Q: The target is a putative pterin-4-alpha-carbinolamine dehydratase from Comamonadaceae, and the binder is an antibody Fv. Every structure and every binding effect discussed here is computed by a model; none has been measured in an experiment.

Target: MNPIHQNRHALSATEIVTQLSKLNGEQAMGWLLIDGALEKSFNFKNFHETIGFVNAVAYICNTENHHPDLAVSYSKCTLRFCTHDFKSLSISDFFCASKVDALLS

Starting design, VH and VL, numbered sequentially along each chain: VH: QVQLVQSGAEVKKPGASVKVSCKVSGYDFDDYWYHWVRQAPGKGLEWMGGFAPAEGVTIYAQKFQGRVTMTEDTSTDTAYMELSSLRSEDTAVYYCATTRLYKTDEDVEQPWGQGTLVTVSS VL: QSVVTQPPSVSAAPGQKVTISCSGSSSNIDFFFVSWYQQLPGTAPKLLIYDDDDRPSGIPDRFSGSKSGTSATLGITGLQTGDEADYYCGTWDFRILELVFGGGTKLTVL

Predicted starting complex, target first:
Amino acid sequence: MNPIHQNRHALSATEIVTQLSKLNGEQAMGWLLIDGALEKSFNFKNFHETIGFVNAVAYICNTENHHPDLAVSYSKCTLRFCTHDFKSLSISDFFCASKVDALLS
Amino acid sequence: QVQLVQSGAEVKKPGASVKVSCKVSGYDFDDYWYHWVRQAPGKGLEWMGGFAPAEGVTIYAQKFQGRVTMTEDTSTDTAYMELSSLRSEDTAVYYCATTRLYKTDEDVEQPWGQGTLVTVSS
Amino acid sequence: QSVVTQPPSVSAAPGQKVTISCSGSSSNIDFFFVSWYQQLPGTAPKLLIYDDDDRPSGIPDRFSGSKSGTSATLGITGLQTGDEADYYCGTWDFRILELVFGGGTKLTVL
């Protein structure tokens, strides 16, 4: 996936559906569209694992120069991606989400 | 000009399969989502699924998951929908339709095929 | 019941205006663009409105679309007997990841 499109256009409905299908595949607990953002919650055994995941996400997002909102607790991290300039979704949201999923495979 | 021309009417028995074709002309085949929509007599439109060949994505409506297969032949620019294990309630007109895969500033053409009547007689 | 809903019928006299509503939710109409389709008796559906309020070439401006929150509206002014048809709204729904149509509205011009 090439990030060259990340600052070009907000995605159309057809593009969002296409990218969400590719991202989730057959996952039982995939990414959801909530209030215009791409959201997923991740559960862990303890705080060490939770923070370790947060740090890995931070590394990916810094590398891609595209950052989610995070809600972090003892054993849970919720990520929300959207593209602030569009107040909608761009290809960067889906690309970063796919990289996050890859952390746990 | 974009045209979608579908195969002719079919009569099938319960338990059989049907494969409907939709030949596309006037377009780059890869620029579109291809949808299959059916309409039972006197009823509304029901989306069965669709696919985007350029993105390698196929989505089947949950109601048809396991009975429907959507394929294409890029050498003839033809989309196919196959519905298996037919029942009498599958009697309907089956349409192919298109939507652009990517947003464009130009006028939108989203033609529908003429429809294919499939009759399943018990 | 349809994920998005429409009144089953509407009617008005020639020259008058009607509106056809399409009611949905935050997972469909509020989030995605709405299309409207006209189906004349015995024919395939035809795109009438896309992207909530845009008309394809060849669709007269007496057909209009609008959207507010989870509700979309098709407006038809200057009604003609040839407008007698079934009208469908359509949009994506991200909770089920399906294209959804309203149940259709039969327009009668009296």

Round 1 takes VL F94, in CDR-L3, and makes the substitution F94W. What happens?

A: Predicted binding is improved, so F94W enters the working design. VL F94 rests on the target's L33. W94 reaches both L32 and L33, and its side chain hydrogen-bonds to the backbone of L33. The likely reason is that tryptophan offers a larger aromatic surface plus a polar group. The backbone of VH R100 also gains a hydrogen bond to the target's T14.

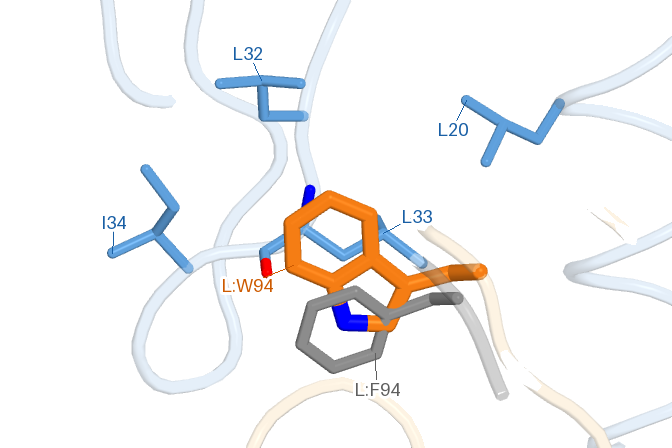
Close-up of VL F94W with the target's L20, L32, L33 and I34; the old side chain is gray, the new one orange and the target's residues blue. In every panel, a dashed line is a polar contact in that particular model; the description keeps to bonds found in a majority of the models.

Q: Round 2 moves to CDR-H1, with VH W33F. W33 sits against the target's T14 and hydrogen-bonds to T18. What does phenylalanine do there?

A: It outperforms the working design in silico by a large margin and is carried forward. The hydrogen bond to T18 goes, but F33 makes contact with both T14 and T18. Perhaps the smaller aromatic ring suits these modest side chains better. Nearby, VH E55 trades its packing against T18 for a hydrogen bond to Q19, and VH L101 now touches T14 and hydrogen-bonds to S12 through its backbone.

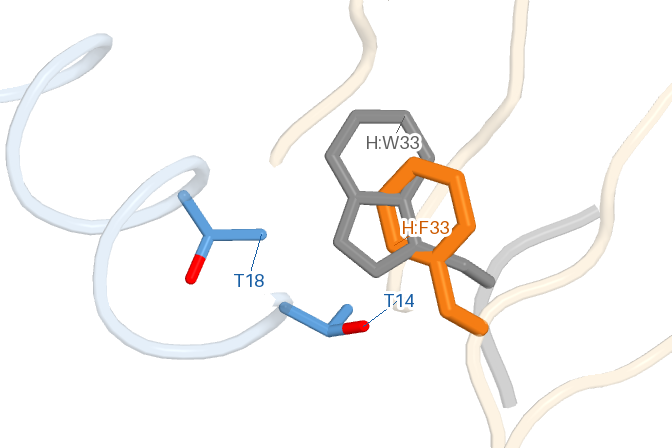
Close-up of VH W33F beside the target's T14 and T18.

Q: In round 3 the substitution is VL L97F, in CDR-L3, where L97 lies against the target's L20 and S21. Does the larger ring pay off?

A: No, this one is expected to hurt, and the working design keeps L97. F97 does add contact with V17 while holding L20 and S21. Elsewhere, though, VH E55 loses both its salt bridge with K22 and its hydrogen bond to Q19, and VH F33 loses T18. One inference is that the bulkier ring is poorly accommodated, at a cost to the heavy-chain contacts.

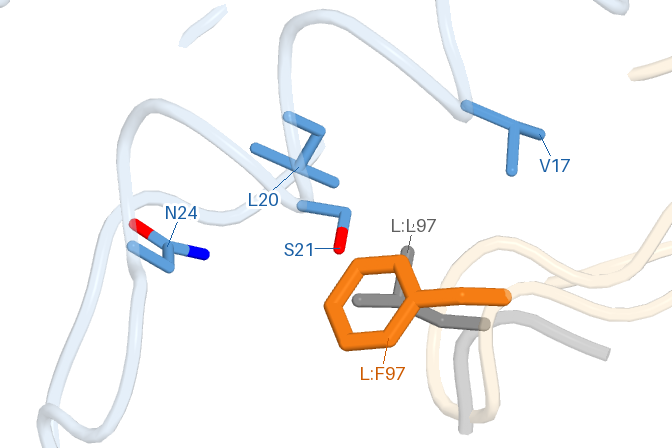
Close-up of VL L97F with the target's V17, L20, S21 and N24.

Q: Round 4 makes two substitutions together: VL I29K in CDR-L1 and VL W94F in CDR-L3. How does the pair fare?

A: Predicted affinity increases, and both changes join the working design. Position 29 has no steady target contact before or after. At position 94, tryptophan's contacts with L20, L32 and L33, and its hydrogen bond to the L33 backbone, give way to phenylalanine's contacts with A13, I16, V17 and L33. That greasy group should welcome an aromatic ring, but the round cannot divide the credit between the two substitutions. Tryptophan did better than phenylalanine here in round 1, when VH 33 was still tryptophan, so the preference may depend on context.

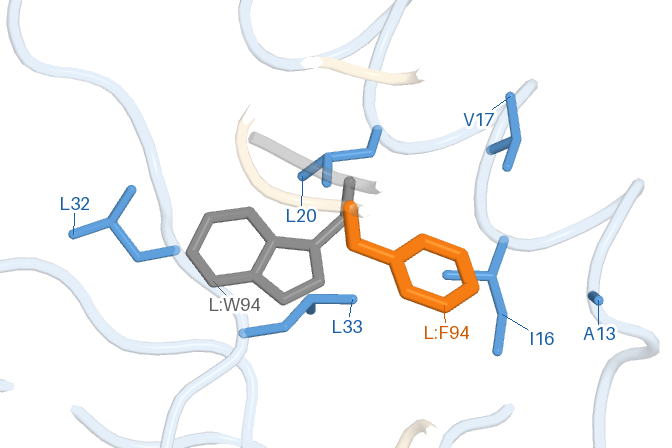
Close-up of VL W94F with the target's A13, I16, V17, L20, L32 and L33.

Q: Round 5 is VH A52S, in CDR-H2, near the target's T18. Does an added hydroxyl matter?

A: Predicted binding is essentially unchanged, so A52 stays. Alanine and serine both make only marginal contact with T18. Serine is small and adds no steady interaction, which probably explains the flat result. Around it, VH K103 swaps a backbone hydrogen bond to E15 for contact with S12.

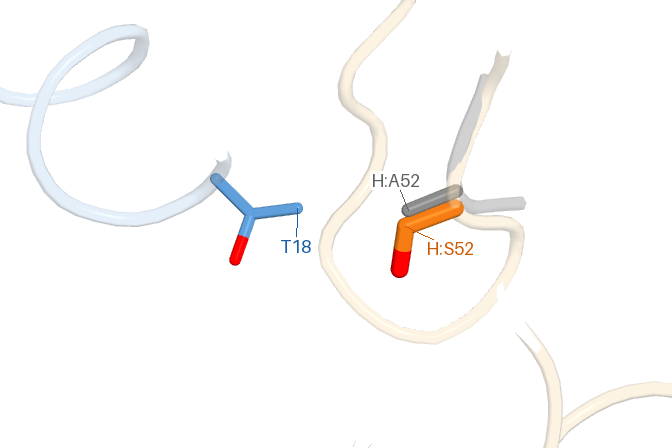
Close-up of VH A52S near the target's T18.

Q: Round 6 tries VL F32L, in CDR-L1, exchanging an aromatic side chain for an aliphatic one. What is the effect?

A: There is no real change in predicted affinity, and the working design stands. Neither F32 nor L32 holds a steady contact with the target in this background, so the exchange has little to act on directly. Other contacts do shift: VL N28 loses its hydrogen bond to the L33 backbone, while VH F33 regains T18.

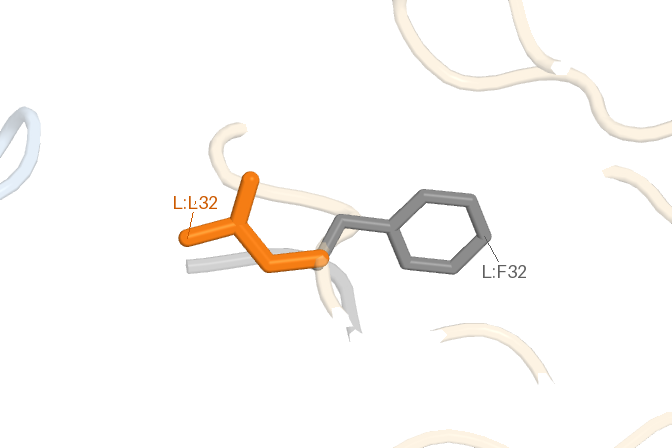
Close-up of VL F32L, with no target residue near enough to be drawn.

Q: Round 7 returns to CDR-H2 with VH A54S. Does this position respond?

A: Hardly: the variant performs about as well as the working design in silico, which is kept. Residue 54 has no steady target contact as alanine or as serine, in keeping with a flat result. The one recorded difference is the loss of VL N28's hydrogen bond to the backbone of L33.

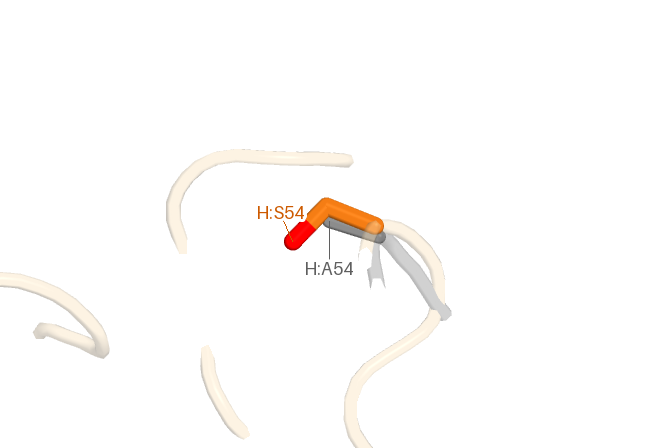
Close-up of VH A54S, with no target residue near enough to be drawn.

Q: Round 8 pairs VH Y34F, in CDR-H1, with VH L101P, in CDR-H3. What becomes of the loop's contacts?

A: Overall, predicted binding is about the same, and neither substitution is adopted. Residue 34 lacks a steady target contact in either form. At 101, the backbone hydrogen bond passes from T14 to S12, and VH K103 loses its own to E15. The shift to S12 may offset part of what is lost, though the contacts do not settle it.

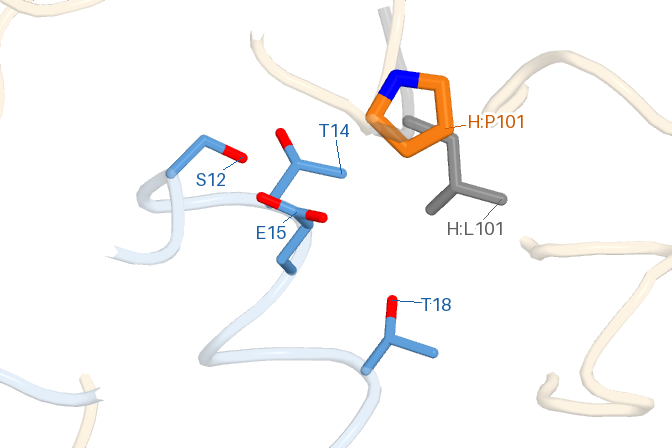
Close-up of VH L101P with the target's S12, T14, E15 and T18.

Q: Round 9 combines VH D105Y, in CDR-H3, with VL D30N, in CDR-L1. Both remove a negative charge. Is that felt?

A: Not appreciably; predicted affinity holds level and the working design remains. Position 105 has no steady contact before or after. VL D30 lies against the target's G36, whereas N30 only grazes L33. VL F31 also loses L33 and G36, while VH F33 gains T18 and VH L101 gains T14. Those gains may balance the losses, but the pair cannot show what each substitution does.

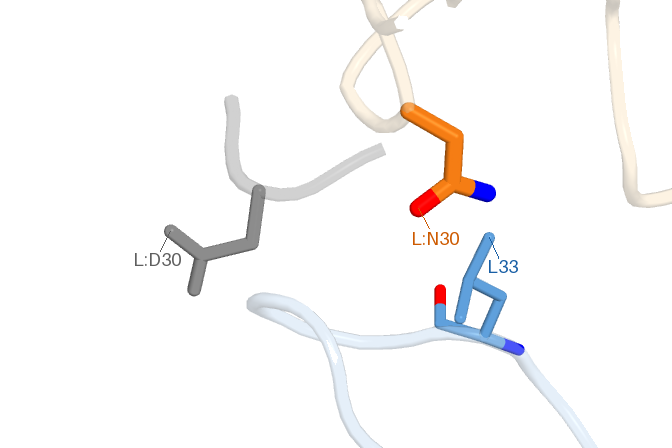
Close-up of VL D30N near the target's L33, with the old binder laid onto the new pose.

Q: Round 10 joins two substitutions already seen in other company, VH L101P and VL F32L. Do they behave differently together?

A: Together they leave predicted binding roughly where it was, and the working design is retained. P101's backbone again hydrogen-bonds to S12 rather than T14, and VL residue 32 still has no steady contact. The backbone hydrogen bonds of VH R100 to T14 and VH K103 to E15 disappear, while VH Y102 gains I4 and VL W92 gains A13. Why these changes come out even is not clear from the contacts.

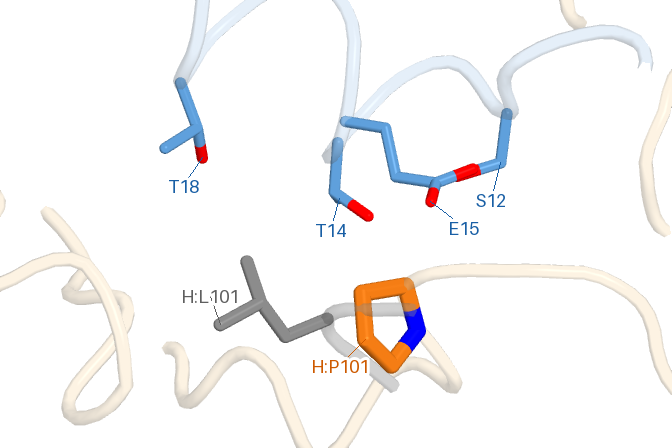
Close-up of VH L101P with the target's S12, T14, E15 and T18.

Q: Round 11 is VH E55N, in CDR-H2. E55 touches the target's T18 and forms a salt bridge with K22. What if the charge goes?

A: The variant neither outperforms nor clearly underperforms in silico, so E55 stays. Asparagine is neutral and cannot keep the salt bridge, but it hydrogen-bonds to T18 while still packing there. That new polar contact plausibly compensates for the lost charge pairing.

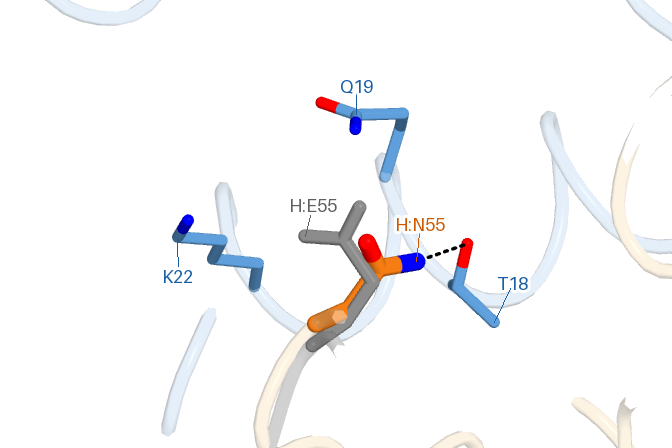
Close-up of VH E55N with the target's T18, Q19 and K22.

Q: Round 12 lengthens a polar side chain in CDR-H3: VH T99Q, close to the target's T14. Is the extra reach useful?

A: Not by the predictions, which put it level with the working design; T99 remains. Q99 turns a glancing approach to T14 into real contact, as its greater length would allow. VH L101 also gains T14, but VL F94 loses A13, which may cancel the benefit.

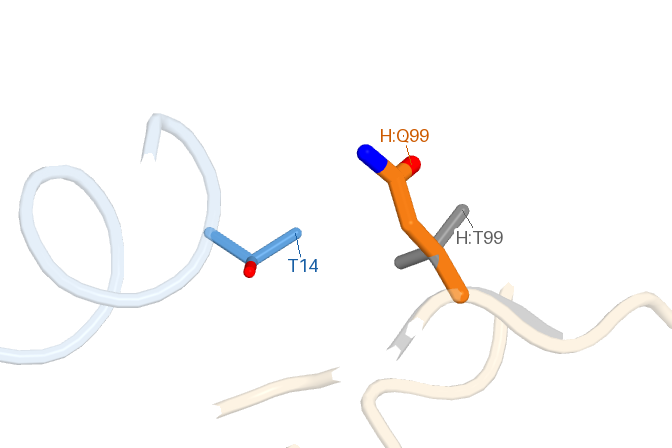
Close-up of VH T99Q beside the target's T14.

Q: Round 13 puts a charge in place of an aromatic ring with VL F33K, in CDR-L1. F33 rests on the target's A13 and I16. Is that tolerated?

A: Yes, with predicted binding about unchanged, though the working design keeps F33. K33 retains A13, gives up I16 and picks up S12. Lysine's long carbon chain can still pack, which may be why the swap costs so little.

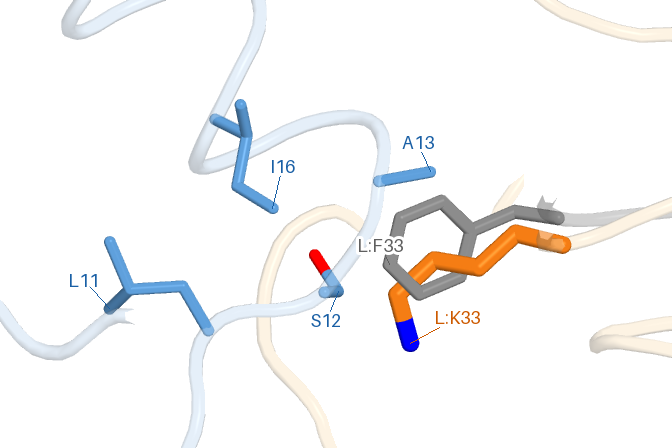
Close-up of VL F33K with the target's L11, S12, A13 and I16.

Q: Round 14 changes two CDR-L3 positions at once, VL F94I and VL L97F. How does that land?

A: Predicted binding is reduced, and the working design is left as it was. I94 keeps V17 and L33 but loses A13 and I16, while F97 keeps only L20 of the V17, L20 and S21 that L97 touches. Isoleucine is smaller and not aromatic, so it may cover this patch less well. L97F was also unfavorable alone in round 3, in an earlier background, but the share due to F94I is not isolated.

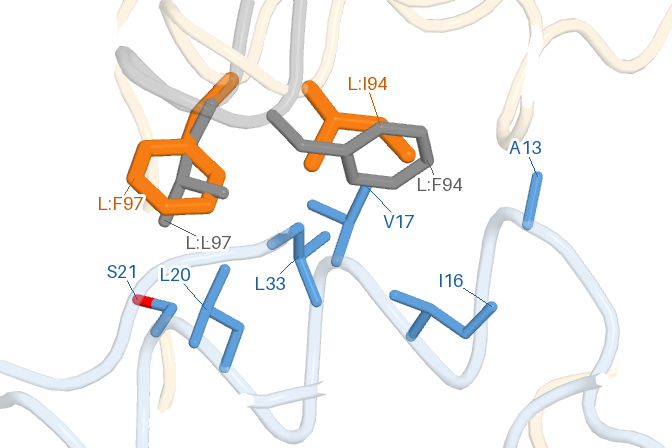
Close-up of VL F94I and L97F with the target's A13, I16, V17, L20, S21 and L33.

Q: Round 15 revisits VL F33 with a larger aromatic, F33W. Does size help here?

A: It makes no meaningful difference to predicted affinity, so F33 is kept. Tryptophan touches the same A13 and I16, which suggests that its extra size finds nothing new to use. VL W92 gains A13, but the backbone hydrogen bonds from VH R100 and L101 to T14 are lost.

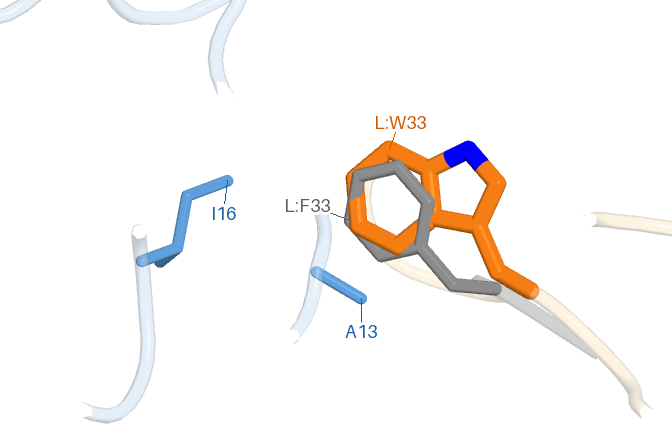
Close-up of VL F33W with the target's A13 and I16.

Q: Which design is the best overall, and how far is it from the start?

A: It is the working design set in round 4, and it is predicted to bind far better than the start. It differs by VH W33F and VL I29K; VL 94 went to tryptophan and back to phenylalanine.

Final design, VH and VL: VH: QVQLVQSGAEVKKPGASVKVSCKVSGYDFDDYFYHWVRQAPGKGLEWMGGFAPAEGVTIYAQKFQGRVTMTEDTSTDTAYMELSSLRSEDTAVYYCATTRLYKTDEDVEQPWGQGTLVTVSS VL: QSVVTQPPSVSAAPGQKVTISCSGSSSNKDFFFVSWYQQLPGTAPKLLIYDDDDRPSGIPDRFSGSKSGTSATLGITGLQTGDEADYYCGTWDFRILELVFGGGTKLTVL

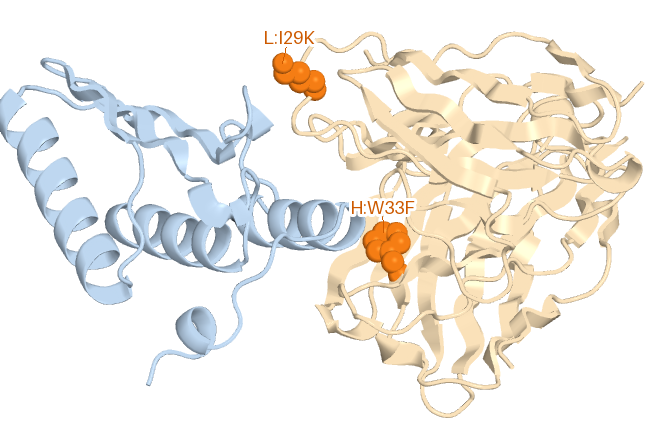
The whole final complex, with the target pale blue, the binder pale orange and the side chains that differ from the start as orange spheres.

Q: What, then, does this target want from a binder?

A: The predictions favor a binder that covers the target's helical stretch from A13 to K22 and the neighboring L33. At VH 33, beside T14, they favor phenylalanine over tryptophan, the clearest single gain. VH 55 calls for a polar side chain: glutamate pairs with K22, yet asparagine does about as well through T18. VH V57, never varied, also packs on T18 and K22.

On the light chain, position 94 appears to want an aromatic ring against A13, I16, V17 and L33. Whether phenylalanine or tryptophan is better seems to depend on context, and isoleucine was seen only in a losing pair. Position 97 favors leucine against V17, L20 and S21; phenylalanine is best avoided, having been unfavorable both alone and in a pair. Position 33 is forgiving, accepting phenylalanine, tryptophan or lysine. Lysine at 29 arrived with a gain but touches nothing steadily, so its value remains open.

Small changes at VH 52 and 54 are expected to do little. More contacts alone are no guide either, since L97F added one at its own position and still lost ground.